The target is L-methionine sulfoximine/L-methionine sulfone acetyltransferase: MSYEIRDALHTDVPGILDIYNDAVLNTTAIWNETPVDLDNRQAWFEARAQQGYPILVAVDETGVLGYASFGDWRPFEGFRLTVEHSVYVRSDQRGKGLGPVLMAALVERARGCGKHVMVAAIERGNAASVRLHERLGFVVTGQMPQVGVKFGRWLDLTFMQLVLNPGAEPT

The starting nanobody, numbered sequentially along its chain: QLQLVESGGGLVQAGGSMRLSCAASGFRSGTPMGWHRQAPGKQRELVAKIAGGRTSYDDSVKGRFTISRDNTKNTVYLQMNSLKVEDTAVYYCAAYHSSELGDAVYWGQGTQVTVSS

Predicted starting complex, target first:
């Protein structure tokens, strides 16, 4: 299969929306249960662009196969060098190595943006995601049982962290 | 410390204009912002958003209201022209945060706008 990794274009947003809403309805990757509309994801796309944060897509002739992005971990000035990220793969494309490829590229873009820390927030039962992040050098830094709810059940949260430039002073 | 502070509300005659301001102390510059309003006995409703270079408006205010921002002052504005009695409401400033697990909204305390006939 041939695909391209590139920065997302506005015309990719409908494909991103479909992947996002599948995660909302069918997974524990997103703890909201109500799907969003196109305007929501267009606003999200514009916000990332204004912040200078990339959105990476894997694309082929069928459209967007997956995407990865990061945003501020918290929207407060003291957290300006810390981002939270996610990676999503279209349901029919899972298990084909797209996640690791998108994540490796995203880590380098975060480093290029001058970020110091990337935070992953992973539902505890997602061992594949934990393992993927460990292979990229993330370490578990927190476990928070029962802090979320979805599908009528409690969800446990695993935090993992990567320090992008160890020893660097803050800017 | 971290707060959204609205100002500029008050009493205005129908057909008049008013400008609301929201100072976003402690938030990162460029954080997506918006205005919501709540009329007596009604649910809070979105009026306008600004995120990046994109603005959006509820149909009931389109062409009459303009959202803008000054990133150097970390302040968002709502210019309200051709005001109608039905624009009477408490207006709330909002800051939006898109978390990877979900979205959050931070609210100001609100400022009253009263449009008299």
């Amino acid at each position: 299969m041939s695909y391209e990794i590139r920065d997302a274009l506005h015309t990719d947003v409908p494909g991103i929306l479909d992947i996002y809403n599948d995660a909302v309805l069918n997974t524990t990757a997103i703890w909201n249960e109500t799907p969003v509309d196109l305007d929501n994801r267009q606003a999200w796309f514009e916000a990332r662009a204004q912040q200078g944060y990339p959105i990476l897509v894997a694309v082929d002739e069928t459209g967007v196969l997956g995407y990865a992005s990061f945003g501020d971990w918290r929207p407060f000035e003291g957290f300006r060098l810390t981002v939270e990220h996610s990676v999503y793969v279209r349901s029919d494309q899972r298990g084909k190595g797209l996640g690791p490829v998108l994540m490796a590229a995203l880590v380098e873009r975060a480093r290029g943006c001058g970020k110091h820390v990337m935070v992953a927030a992973i539902e505890r039962g997602n061992a594949a995601s934990v393992r993927l992040h460990e292979r990229l050098g993330f370490v578990v830094t927190g476990q928070m049982p029962q802090v979320g709810v979805k599908f009528g059940r409690w969800l446990d949260l695993t935090f993992m962290q990567l320090v992008l430039n160890p020893g660097a002073e803050p800017t | 410390q971290l707060q959204l502070v609205e100002s500029g509300g008050g009493l205005v005659q129908a057909g008049g204009s008013m400008r609301l301001s929201c100072a976003a102390s402690g938030f990162r510059s460029g954080t997506p912002m918006g205005w919501h309003r709540q009329a007596p006995g009604k649910q809070r409703e979105l009026v306008a958003k600004i995120a990046g270079g994109r603005t959006s408006y509820d149909d009931s205010v389109k062409g009459r209201f303009t959202i803008s921002r000054d990133n150097t002052k970390n302040t968002v504005y709502l210019q309200m022209n051709s005001l109608k009695v039905e624009d009477t409401a408490v207006y709330y400033c909002a800051a939006y945060h898109s978390s990877e697990l979900g979205d959050a909204v931070y609210w100001g305390q609100g400022t009253q706008v009263t449009v008299s006939s």

Every structure and outcome here is a computed prediction, and nothing has been measured.

Round 1. What does G30F do in the binder's CDR1?

Result: The mutation is computed to be favorable and joins the running best. Gly30 only grazes target Gln50, whereas Phe30 rests against Gln50 and Gln51. The ring probably helps by covering helix surface that glycine leaves open.

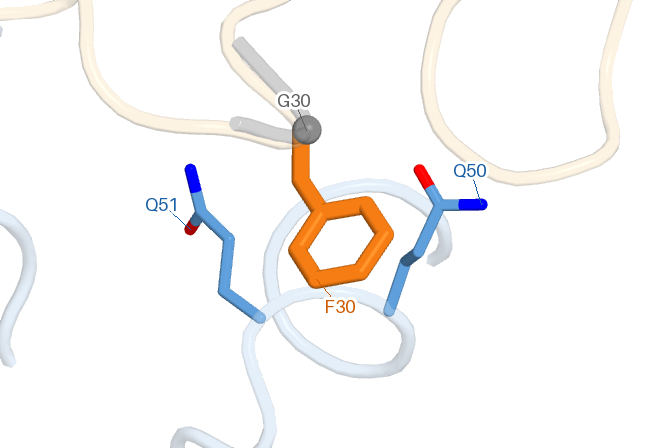
G30F beside target Gln50 and Gln51, with the old side chain gray, the new one orange and target residues blue. Throughout, dashed lines are the polar contacts of just the one model drawn; the text follows the consensus of the predictions, so the two can differ.

Round 2. How does R54L fare in CDR2?

Result: It is computed to be neutral, so Arg54 stays. Leucine gives up a salt bridge to target Asp39 and hydrogen bonds to Gln42 and Glu46, but still lies against Gln42, Ala43 and Glu46. Packing may matter more here than charge.

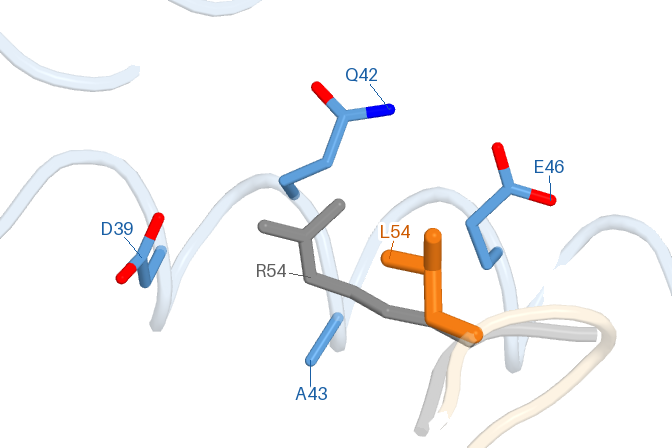
R54L with target Asp39, Gln42, Ala43 and Glu46.

Round 3. What follows from S98Y in CDR3?

Result: Tyrosine is computed to be favorable and is carried forward. Ser98 hardly reaches target Arg48, while Tyr98 lies along Ala43, Trp44 and Ala47 and makes a backbone hydrogen bond with Arg48. Binder Pro32 also gains contact with target Ala47, and binder Asp103 with target Asn40 and Arg41, suggesting a better overall fit against this helix.

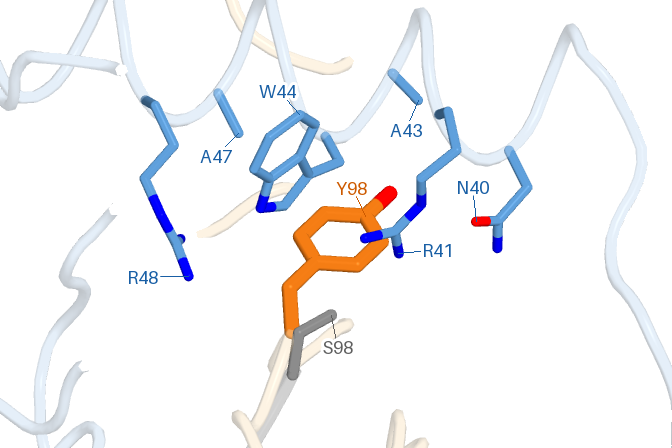
S98Y with target Ala43, Trp44, Ala47 and Arg48.

Round 4. How does R28Y in CDR1 compare with the running best?

Result: This mutation is computed to be unfavorable and is dropped. Arg28 forms salt bridges with target Asp72 and Glu77, hydrogen-bonds to Tyr53 and nestles against Pro75 and Phe76. Tyrosine retains only contact with Asp72 and Arg80 and a backbone bond to Pro75. A neutral ring apparently cannot replace the charged network.

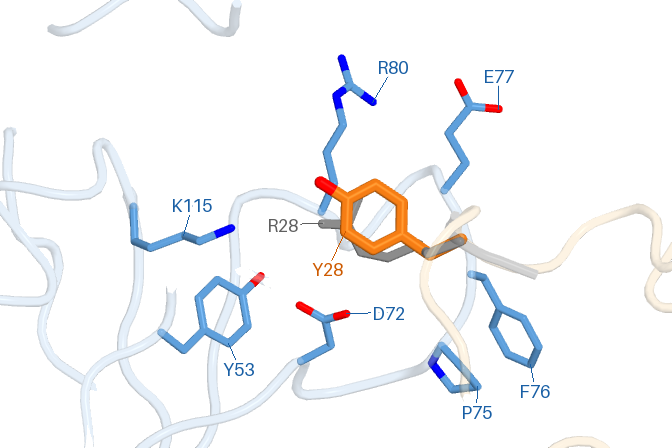
R28Y among target Tyr53, Asp72, Pro75, Glu77 and Arg80.

Round 5. What happens with F30D in CDR1?

Result: Aspartate is computed to be unfavorable, and Phe30 remains. It trades contact with target Gln50 for a hydrogen bond to Gln51, but brings a negative charge near target Asp72. Repulsion and the missing ring may both outweigh the new bond.

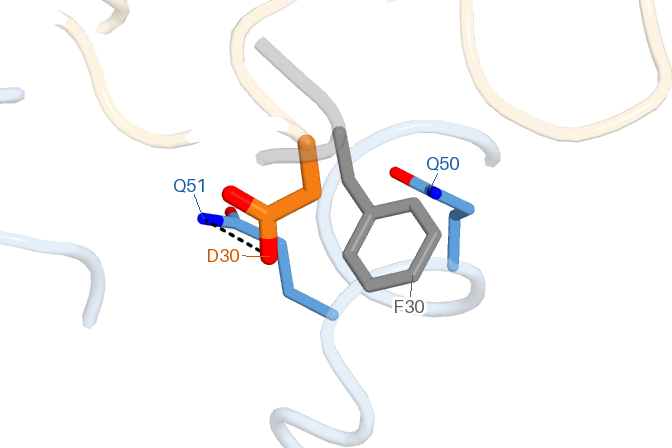
F30D beside target Gln50 and Gln51.

Round 6. What is the effect of R28S?

Result: The effect is computed to be strongly unfavorable, so arginine is kept. Of its many contacts, only the backbone hydrogen bond to target Pro75 survives. Serine lacks even the packing that tyrosine preserves, which may explain the larger penalty.

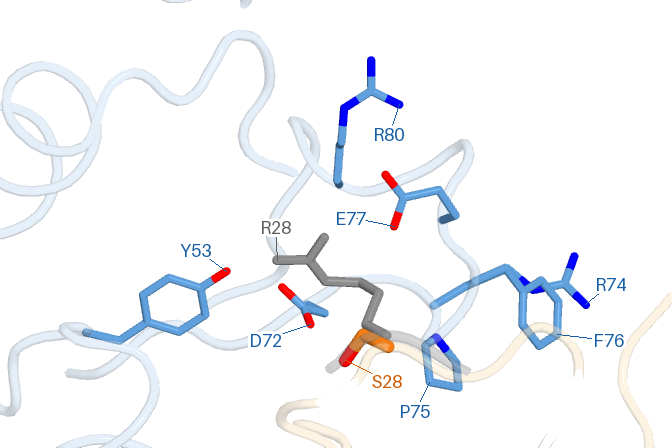
R28S with target Tyr53, Asp72, Pro75 and Glu77.

Round 7. Does A51Y in CDR2 help or hurt?

Result: Computed to be unfavorable, it is set aside. Ala51 touches target Ala43, and tyrosine extends this to Glu46. Meanwhile binder Arg54 leaves target Asp39 and Gln42 for a salt bridge with Glu46, so the bulky ring may be displacing its neighbor.

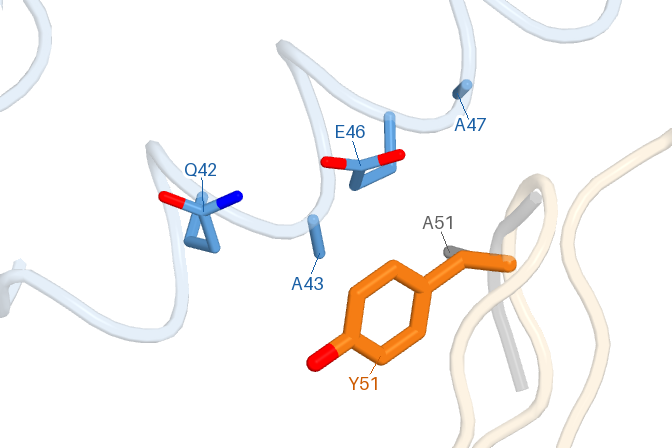
A51Y near target Gln42, Ala43, Glu46 and Ala47.

Round 8. How does the design respond to Y98H in CDR3?

Result: Tyr98 stays, as histidine is computed to be unfavorable. The smaller ring keeps contact with target Trp44 and the backbone bond with Arg48, but no longer reaches Ala43 or Ala47. Covering those alanines seems to be part of tyrosine's value.

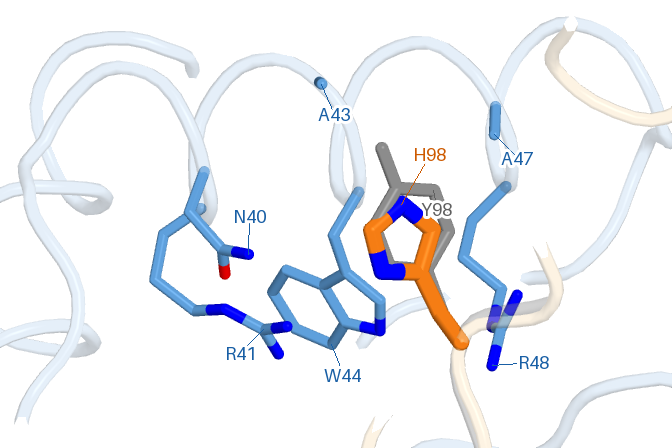
Y98H with target Ala43, Trp44, Ala47 and Arg48.

Round 9. What does D103P do in CDR3?

Result: Proline is computed to be unfavorable and is not kept. Asp103 hydrogen-bonds to target Asn40 and pairs with the positive Arg41, whereas proline makes no lasting contact. Losing these polar links is the likely cost.

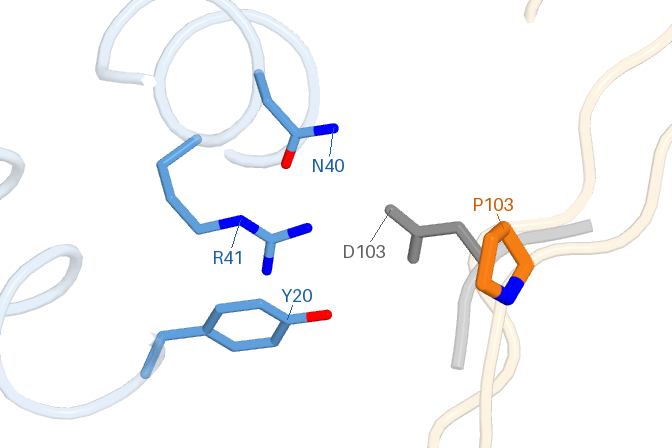
D103P near target Tyr20, Asn40 and Arg41.

Round 10. Where does R54S in CDR2 leave the design?

Result: The mutation is computed to be unfavorable, leaving the running best unchanged. Serine touches target Glu46 but loses Asp39 and Gln42. Since leucine, in an earlier background, sheds the salt bridge without penalty, the lost packing against Gln42 is the likelier cause.

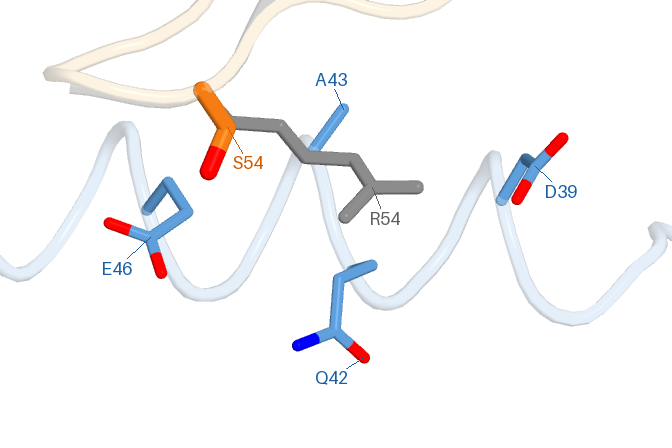
R54S with target Asp39, Gln42, Ala43 and Glu46.

Round 11. What comes of Y106D in CDR3?

Result: It is computed to be unfavorable and is discarded. Tyr106 leans on target Pro75, while aspartate finds no stable partner. Binder Arg28 also loses its hydrogen bonds to target Tyr53 and Pro75 and its contact with Phe76, so the ring may steady that patch.

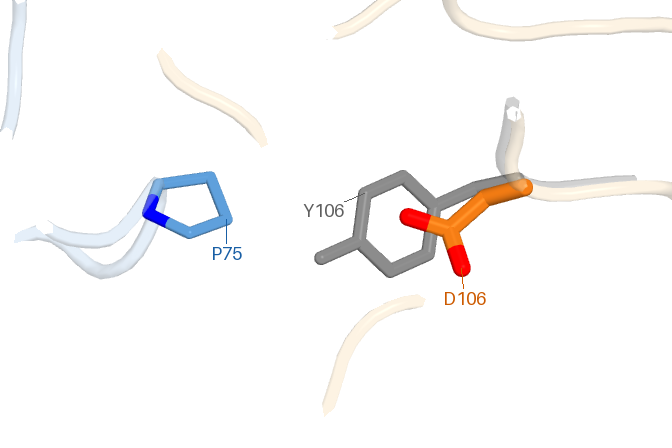
Y106D beside target Pro75.

Round 12. How does R28N fare in CDR1?

Result: Asparagine is computed to be highly unfavorable, and Arg28 remains. The network shrinks to a hydrogen bond with target Asp72. Polarity alone appears insufficient without arginine's reach and charge.

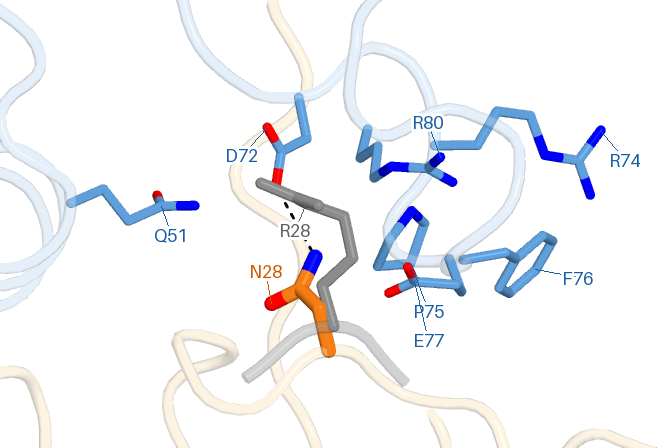
R28N among target Asp72, Pro75, Phe76 and Glu77.

Round 13. What is the outcome of G52D in CDR2?

Result: Gly52 is retained, because aspartate is computed to be unfavorable. It keeps the backbone hydrogen bond with target Gln50 and adds packing against Ala49 and Gln50. However, binder Ala51 loses target Ala43, and binder Arg54 swaps its bonds to target Asp39 and Gln42 for a salt bridge with Glu46. The added side chain may shift the loop.

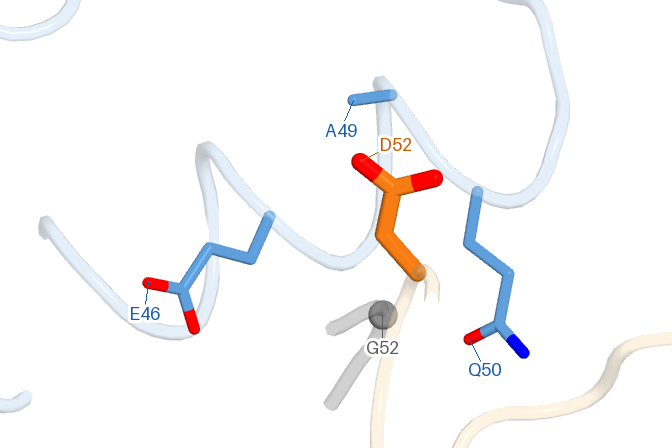
G52D with target Glu46, Ala49 and Gln50.

Round 14. What happens with Y98K in CDR3?

Result: This round is computed to be strongly unfavorable, so tyrosine stays. Lysine merely brushes target Asn40, Arg48 and Glu84, giving up Ala43, Trp44 and Ala47. Histidine's milder penalty suggests that a ring against Trp44 matters.

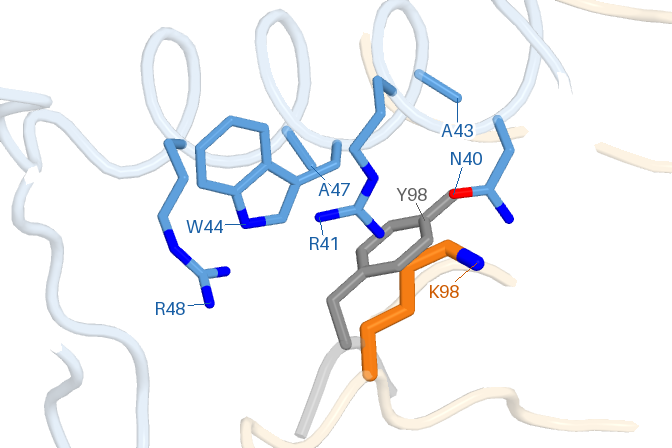
Y98K near target Asn40, Ala43, Trp44, Ala47 and Arg48.

Round 15. Does E100S in CDR3 help or hurt?

Result: Serine is computed to be favorable and enters the running best. Glu100 forms a salt bridge with target Arg48 and contacts His85 and Ser86, but sits close to the negative Glu84. Ser100 gives up Arg48, His85 and Ser86, keeps the backbone bond with Glu84 and adds another hydrogen bond to it. Relief of charge repulsion plausibly outweighs the lost contacts.

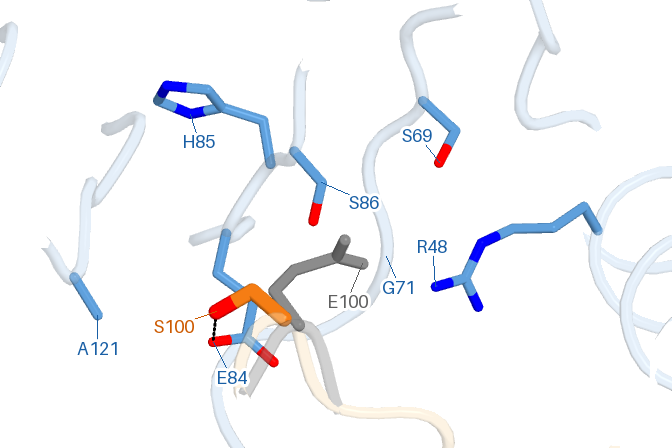
E100S among target Arg48, Glu84, His85 and Ser86.

Round 16. What is the effect of G52E in CDR2?

Result: Glutamate is computed to be highly unfavorable and is dropped. Gly52 now only skims target Glu46, Ala47 and Gln50. Glu52 settles against Gln50, while binder Ala51 loses target Ala43 and binder Asp103 loses its bond to target Asn40. Crowding is again possible, though these contacts do not explain the size of the penalty.

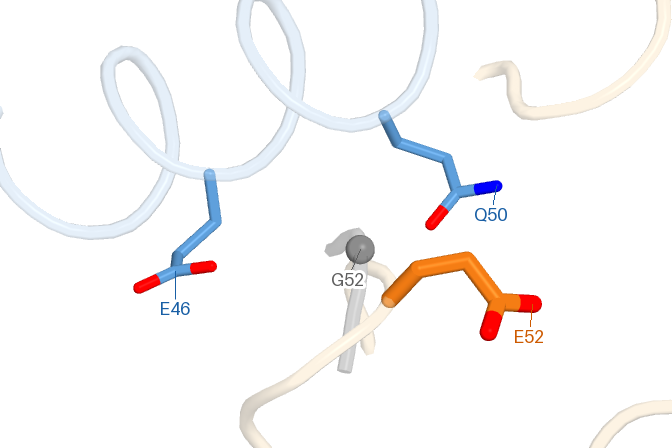
G52E beside target Glu46 and Gln50.

The best design overall carries G30F, S98Y and E100S. It is computed to be far more favorable than the start, with a confidently predicted interface.

Its sequence: QLQLVESGGGLVQAGGSMRLSCAASGFRSFTPMGWHRQAPGKQRELVAKIAGGRTSYDDSVKGRFTISRDNTKNTVYLQMNSLKVEDTAVYYCAAYHYSSLGDAVYWGQGTQVTVSS

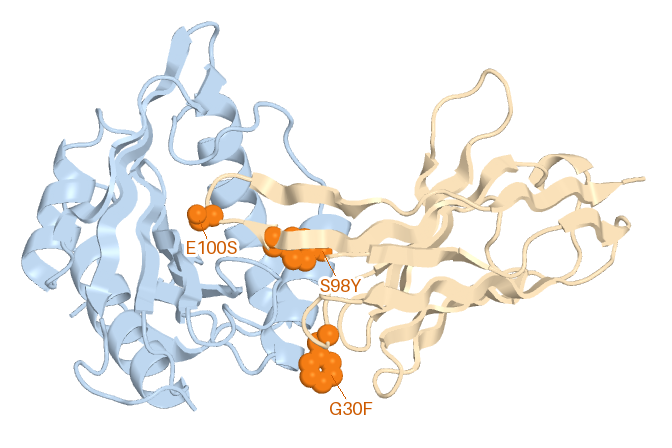
The final complex, with the target pale blue, the binder pale orange and side chains that differ from the start as orange spheres.

Against this target, the predictions favor a long, positive side chain at binder position 28, where arginine joins target Asp72, Glu77 and Tyr53, supported by binder Tyr106 against target Pro75. Along the target helix from Asp39 to Gln51, they favor aromatic rings at binder positions 30 and 98, aspartate at 103, and a side chain at 54 large enough to lie against target Gln42, whether charged or not. Beside target Glu84, they prefer a small, neutral hydrogen-bond donor at binder position 100. Binder Leu101 also contacts target Trp31, Ala121 and Leu157, though no round tests it.

The predictions disfavor short polar residues at binder position 28, lysine at 98, a bulky ring at 51, and acidic side chains at 30, 52, 100 and 106. They favor keeping Ala51 and Gly52 small, since the larger residues tried there gain contacts of their own while other binder residues lose theirs.